How does a binder hold on to the side of a few beta strands, where aromatic rings lie among polar and charged groups? The rings offer surfaces to pack against, but polar groups that lose their water generally need new hydrogen-bond partners. That is the problem posed by this site on a Big-1 domain-containing protein from Caldilineaceae, and the binder facing it is a 122-residue nanobody. Every structure and binding change below is a computer prediction, not a measurement.

The target: MVTIEVVGRDGRGITGADVQISWSNWTHSTGRTDRNGRVSWNVSGGAGTVYVEGSKVYDGSIWDTVRVHAG

The starting nanobody: QVQLVETGGGLVQAGGSLRLSCAASGNFLRIDQMGWYRQAPGKQRELVAAIKYDGSTHYADSVQGRFTISRDNAKNAVYLQMNSLTPEDTAVYFCNAFVYDYYGPPRYRLYWGQGTQVTVSS

Backbone model:
Amino acid sequence: MVTIEVVGRDGRGITGADVQISWSNWTHSTGRTDRNGRVSWNVSGGAGTVYVEGSKVYDGSIWDTVRVHAG
Amino acid sequence: QVQLVETGGGLVQAGGSLRLSCAASGNFLRIDQMGWYRQAPGKQRELVAAIKYDGSTHYADSVQGRFTISRDNAKNAVYLQMNSLTPEDTAVYFCNAFVYDYYGPPRYRLYWGQGTQVTVSS
């Protein structure tokens, strides 16, 4: 299971943010963050790129939980 | 907003061929990746083939050598040539696209088509 946590400048989770992952295996994961700023998928993880609200925020290994800033 | 429309599905005998087409319409800057997925009854949707804007391609092992994905960047369309079909290829085939679009600030979004049925009779 992979979780993305989206935080704002104050370190608090951002609710309702669009999150997309483009995986190195040519697939995608999409979802919206919950009230704690988290979204999860039942996937193994691996290399990929994370987009928040359609903007690239992370590129690298994605395992377990990755914390990213919205802006 | 972007819409994807699949065409070309149908009924075909084992050993036969079909060509699927998917056209994207709407307001967007570019489509970075297009692909075909399929979902058979009782199974999860699986990637069949994908193609990037630069022409690089990826295929599932089960279709390698039988299926060919191609795209026309000017028409914003993707095609799937399916040869040597078997009953195991029976599924609803979905097109998707990873799009850099204009709706609000420019941003990446993933869009899905509604699907087209492919049935391969034994």

Residues are numbered sequentially along each chain, not by an antibody scheme. At the start, the nanobody's Gln33, Leu47, Ala50, Lys52 and His58 gather around the target's Trp26. Its third binding loop, CDR3, covers the rest: Phe98 lies against target His28 and Tyr51, while residues 107 to 110 run past target Gly54, Gln20 and Thr30. Each design is made from the running best and compared with it.

The first edit is Arg109Trp, in CDR3, and the predicted grip on the target tightens. Arginine only grazes the target's Gln20, whereas tryptophan rests against its Asp18, Glu53 and Gly54. Despite the acids there, a broad ring seems to serve this patch better than a flexible positive charge. Trp109 is carried forward.

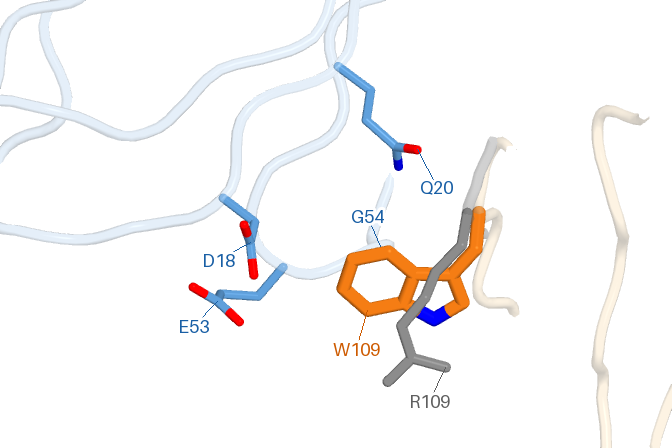
Arg109Trp, with the old side chain in gray, the new one in orange, and target Asp18, Gln20, Glu53 and Gly54 in blue. Dashes in these pictures mark polar contacts in a single prediction; the text follows the consensus of the predictions, so the two can differ.

For Ala50Gln, in CDR2, predicted binding heads steeply downward. Alanine's methyl group sits against the target's Trp26, and with glutamine no reliable placement of the nanobody emerges. There may be no room for a longer, polar side chain beside that ring. Ala50 stays.

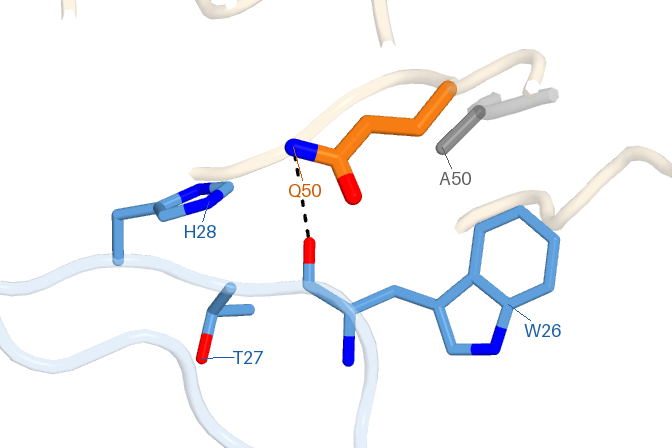
Ala50Gln beside target Trp26, Thr27 and His28.

Arg107Lys, in CDR3, registers as a possible gain in predicted affinity. Both side chains lean on the target's Gly54, but lysine adds hydrogen bonds to its Ser55 and the backbone of its Glu53. The charge is unchanged, so the benefit probably comes from how the compact amine fits this loop. Lys107 joins the running best.

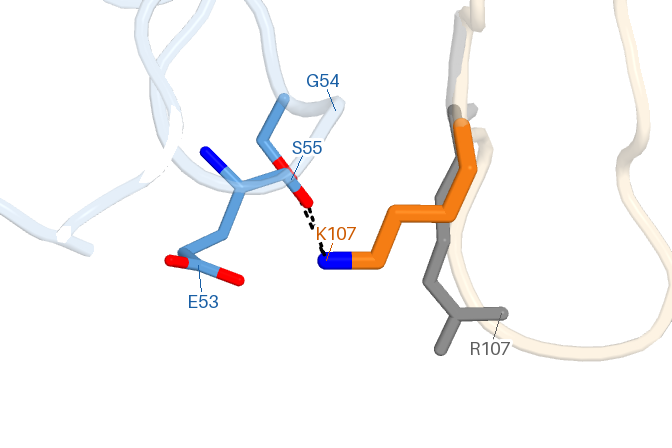
Arg107Lys with target Glu53, Gly54 and Ser55.

With Asp101Pro, in CDR3, the modelled grip loosens sharply. Neither residue keeps a contact with the target, so contacts do not explain the loss. Proline restricts the backbone and may disturb the shape of the loop. The edit is dropped.

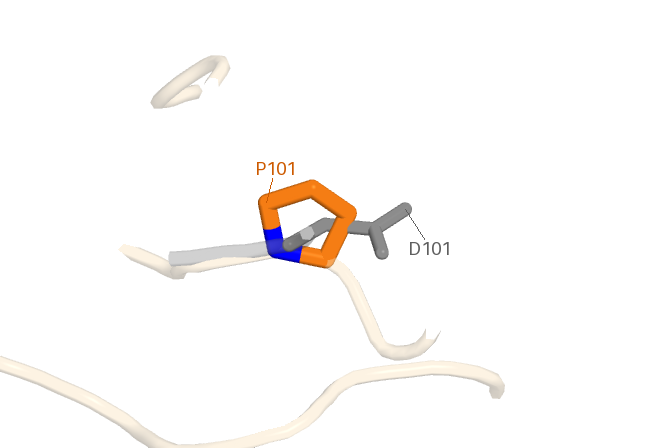
Asp101Pro, with no target residue near enough to draw.

Leu110Thr, further along CDR3, sends computed binding far downward. Like leucine, threonine touches the target's His28 and Thr30 and makes a backbone hydrogen bond to its Gln20. It even adds a bond to Gln20, while the nanobody's Tyr37 and Trp112 gain bonds to the target's His28 backbone and Thr30, respectively. These apparently cannot replace the fit of leucine's larger hydrophobic side chain, and Leu110 stays.

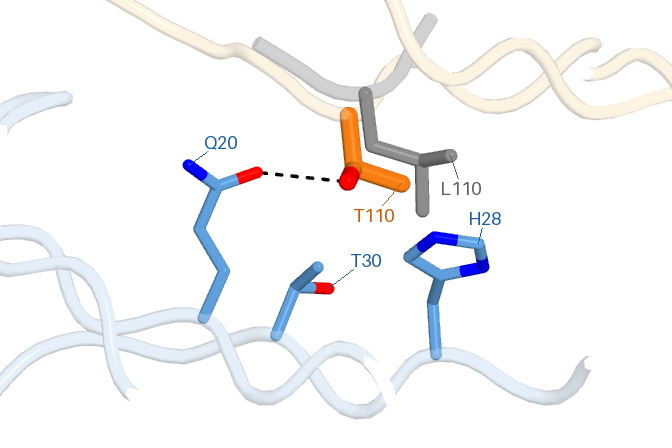
Leu110Thr with target Gln20, His28 and Thr30.

The CDR3 trio of Phe98Met, Tyr108Ala and Leu110Thr points to a large loss of predicted affinity. In the running best, Phe98 touches target Ser22, His28 and Tyr51, and Tyr108 also leans on Tyr51. This design removes both rings, repeats an unfavorable edit and yields no dependable complex. The blame cannot be divided, and none of the edits is kept.

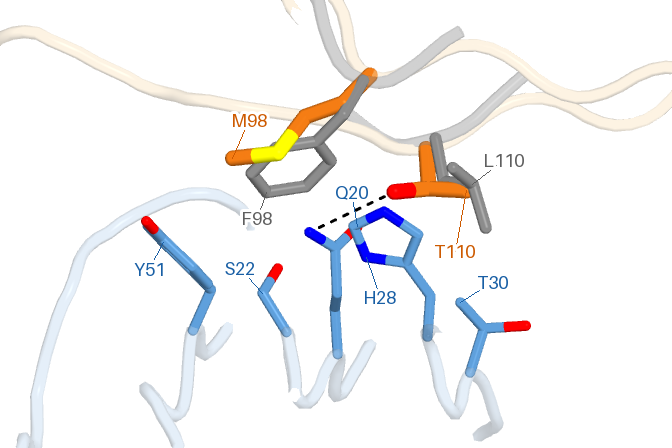
Phe98Met and Leu110Thr among target Gln20, Ser22, His28, Thr30 and Tyr51.

With Pro106Asp, in CDR3, the expected grip neither tightens nor loosens appreciably. Proline has no lasting contact, and aspartate only brushes the target's Gly54, Ser55 and Lys56, as befits a position on the rim of the interface. The running best is unchanged.

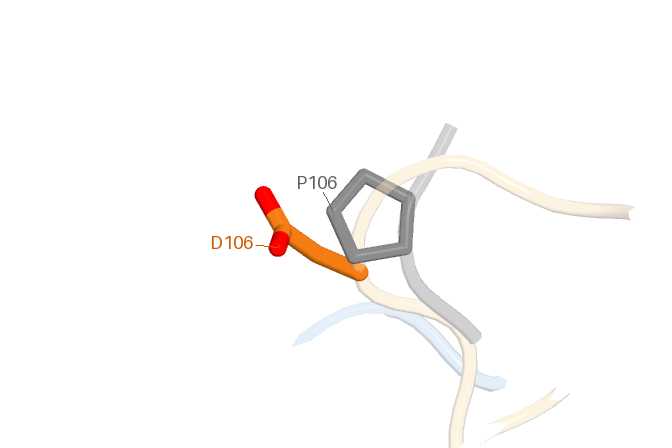
Pro106Asp, with no target residue within drawing range.

Pairing Phe98Ile with Lys107Glu drives predicted binding steeply down. One edit removes the ring lying against target His28 and Tyr51, and the other puts an acid where lysine bonds to the backbone of target Glu53. Either could hurt, but there is no trustworthy structure to inspect. Both are discarded.

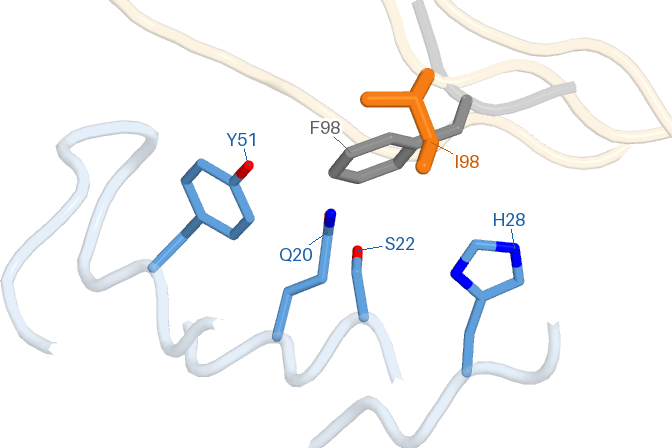
Phe98Ile, from the paired edits, with target Gln20, Ser22, His28 and Tyr51.

Phe98Ile alone also signals a large loss of predicted affinity. Again the complex cannot be placed with confidence, so this edit does serious damage without any charge reversal. Isoleucine is hydrophobic, but its branched shape is probably a poor substitute for a flat ring against the target's His28 and Tyr51. Phe98 remains.

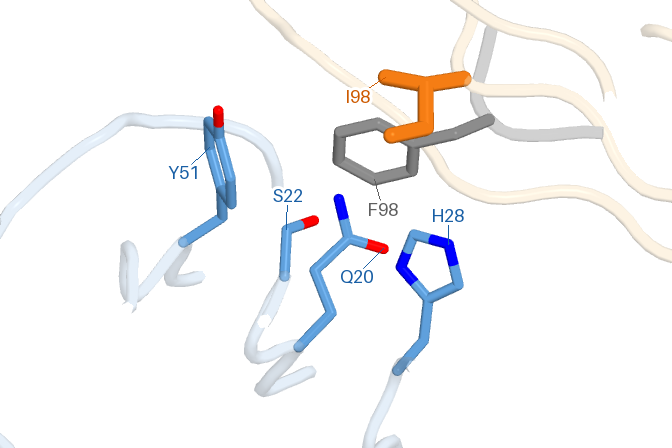
Phe98Ile beside target Gln20, Ser22, His28 and Tyr51.

The computed grip of the Tyr108Pro design is much looser. Proline keeps the backbone hydrogen bond to target Gln20, but loses the packing on target Tyr51 and the backbone pairing with target Gly54, consistent with its lack of both an aromatic ring and a backbone NH. Other nanobody residues shift too: Phe98 leaves target Ser22 and Tyr51, and Lys107 leaves Gly54. New contacts, including a salt bridge from Lys107 to target Asp18, do not compensate, and Tyr108 stays.

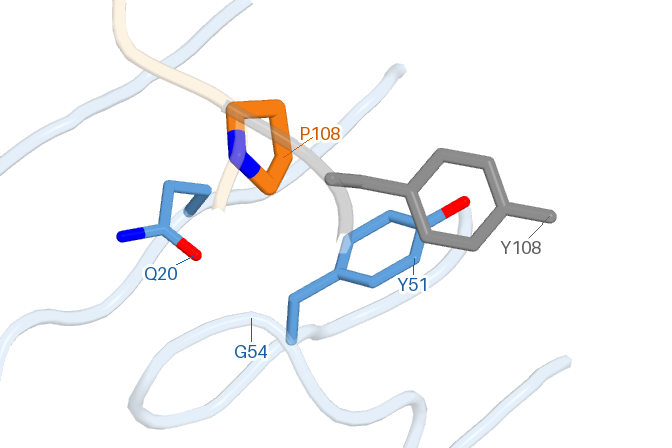
Tyr108Pro with target Gln20, Tyr51 and Gly54.

Gln33Tyr, in CDR1, leaves predicted binding about level. Tyrosine preserves glutamine's hydrogen bond to the backbone of target Trp26 and adds packing against that residue and target His28, while the nanobody's Phe98 loses touch with target Ser22. The added ring brings no clear net benefit, so Gln33 is retained.

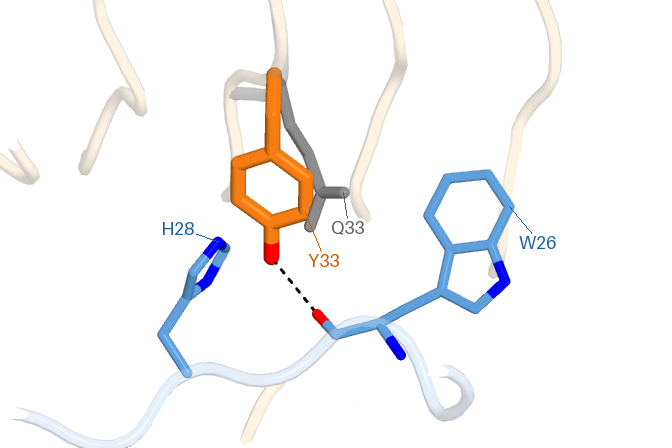
Gln33Tyr next to target Trp26 and His28.

Phe28Ile in the nanobody's CDR1, with Tyr100Gln and Tyr102Glu in CDR3, comes up as a possible gain in modelled affinity. None of these positions holds a contact with the target before or after, and Phe98 again loses target Ser22, so the contacts offer no explanation. An indirect effect on loop shape is conceivable. The edits go forward as a group, with none singled out for credit.

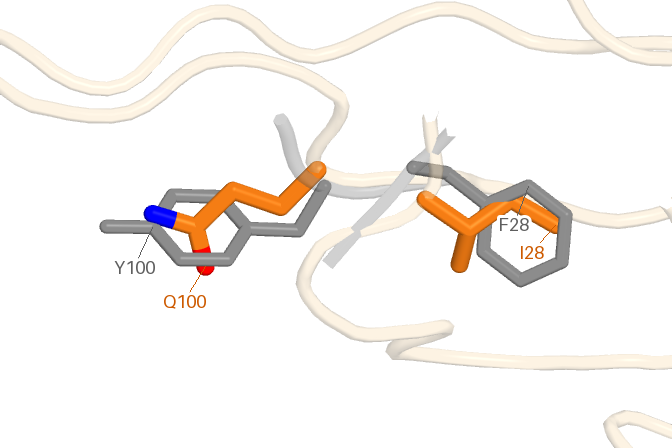
The nanobody's Phe28Ile and Tyr100Gln, with no target residue close enough to show.

Combine Gly104Ser with Pro106Asp in CDR3, and the predicted grip tightens. Position 104 has no persistent contact either way, and position 106 skims the target's Gly54 and Ser55 both before and after. Replacing glycine and proline changes backbone flexibility, which may matter here. Pro106Asp alone is about neutral in an earlier background, but that does not establish serine as the cause. Both edits are kept.

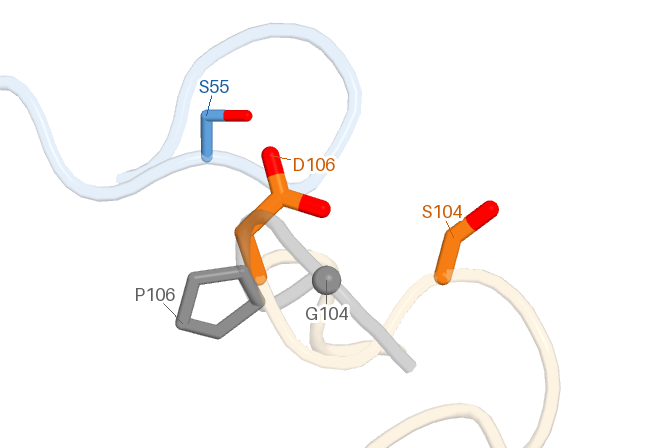
Gly104Ser and Pro106Asp near target Ser55.

For Phe98His with Leu110Asn, the direction of computed binding is sharply downward. His98 still meets target His28 and Tyr51, Asn110 keeps leucine's contacts with target Gln20, His28 and Thr30, and the nanobody's Tyr37 gains a bond to the His28 backbone. The partners are much the same but the side chains are more polar, suggesting that this patch prefers a nonpolar cover at one or both positions. Neither edit is adopted.

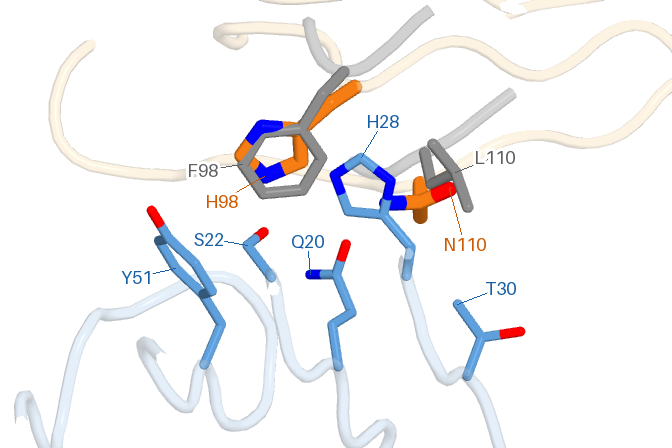
Phe98His and Leu110Asn with target Gln20, Ser22, His28, Thr30 and Tyr51.

Trp109Tyr shows up as a possible loss of predicted affinity. Tryptophan in the running best spans the target's Asp18, Gln20, Glu53 and Gly54, while tyrosine reaches only Gly54. Being aromatic appears insufficient without the breadth of tryptophan's fused rings. Trp109 holds its place.

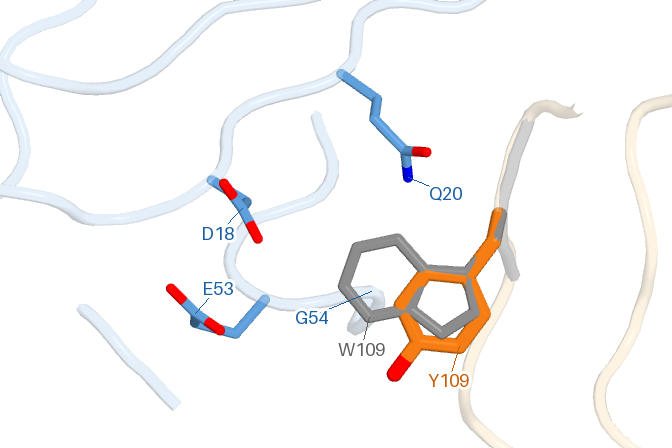
Trp109Tyr against target Asp18, Gln20, Glu53 and Gly54.

With Phe98Ile and Leu110Glu together, the modelled grip slackens greatly. Ile98 touches target His28 but misses Tyr51. Glu110 touches and hydrogen-bonds to target Thr30, but gives up His28 and the backbone bond to Gln20. The bonds from the nanobody's Lys107 to target Ser55 and from its Tyr108 to target Gln20 also vanish. Since Phe98Ile is damaging on its own, glutamate's share is uncertain, and both edits are set aside.

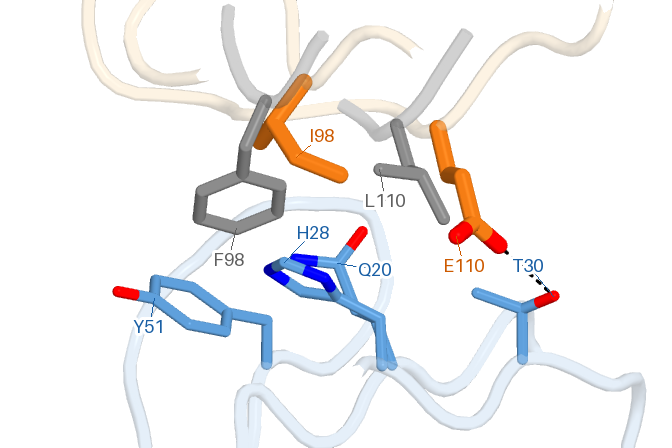
Phe98Ile and Leu110Glu among target Gln20, His28, Thr30 and Tyr51.

Lys107Thr with Leu110Gln takes expected binding a long way down. No credible arrangement of the complex results, so the reasons are conjecture. Threonine may be too short to reach lysine's partners, target Glu53 and Ser55, and glutamine brings a polar amide to leucine's spot on target His28 and Thr30. The running best stands.

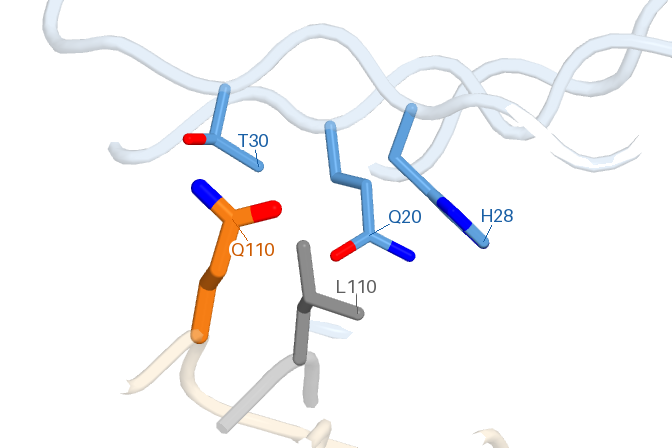
Leu110Gln beside target Gln20, His28 and Thr30.

Leu110Ile reads as a possible loss of computed affinity. Isoleucine keeps leucine's contacts and adds packing on target Gln20, while the nanobody's Tyr37 and Asn96 gain hydrogen bonds to target His28, and its Trp112 to target Thr30. The contacts alone do not account for the decline. Because the two side chains are isomers, shape probably matters here as well as hydrophobicity. Leu110 is kept.

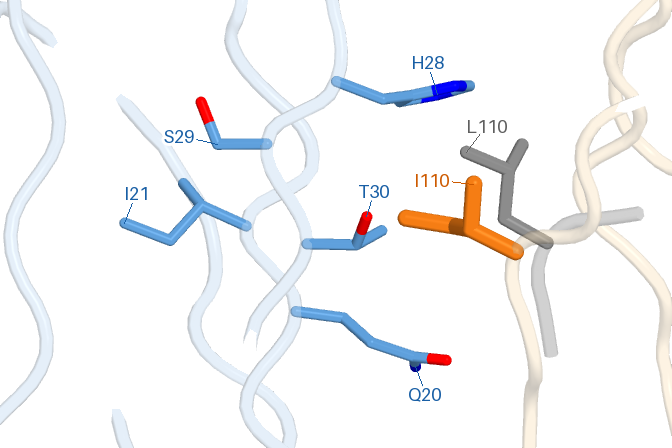
Leu110Ile with target Gln20, Ile21, His28, Ser29 and Thr30.

The best design overall carries Phe28Ile, Tyr100Gln, Tyr102Glu, Gly104Ser, Pro106Asp, Arg107Lys and Arg109Trp. It is predicted to bind far better than the starting nanobody, and its interface is modelled with confidence.

Its sequence: QVQLVETGGGLVQAGGSLRLSCAASGNILRIDQMGWYRQAPGKQRELVAAIKYDGSTHYADSVQGRFTISRDNAKNAVYLQMNSLTPEDTAVYFCNAFVQDEYSPDKYWLYWGQGTQVTVSS

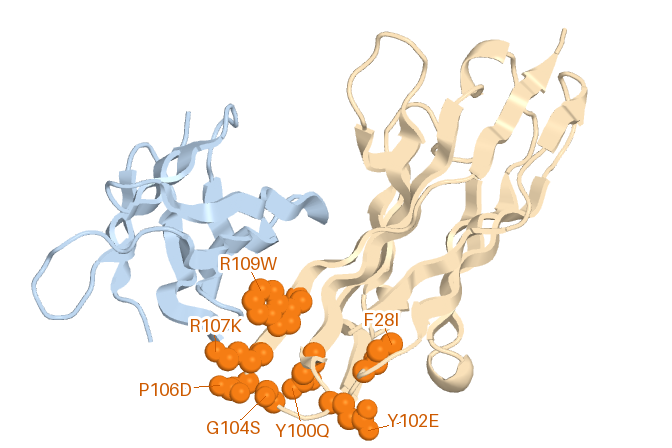
The whole final complex, with the target in pale blue, the nanobody in pale orange and the side chains that differ from the start as orange spheres.

So what does this target want from a binder? The predictions favor a CDR3 that lays well-fitted, largely nonpolar side chains across the site: phenylalanine at 98 against target His28 and Tyr51, leucine at 110 against target His28 and Thr30, and a broad tryptophan at 109 over target Asp18, Gln20, Glu53 and Gly54. Tyrosine at 108 packs against target Tyr51 while its backbone bonds to target Gln20 and Gly54, and lysine at 107 bonds to target Glu53 and Ser55. Around the target's Trp26, the nanobody's Leu47, Lys52 and His58 supply packing that these edits never test, a small alanine is favored over glutamine at 50, and either glutamine or tyrosine serves at 33.

The predictions disfavor proline at nanobody positions 101 and 108, a smaller ring at 109, and trading Phe98 or Leu110 for polar or beta-branched residues, even when new hydrogen bonds appear. Loop positions with little or no target contact are worth exploring, provided the side chains that carry the interface stay in place.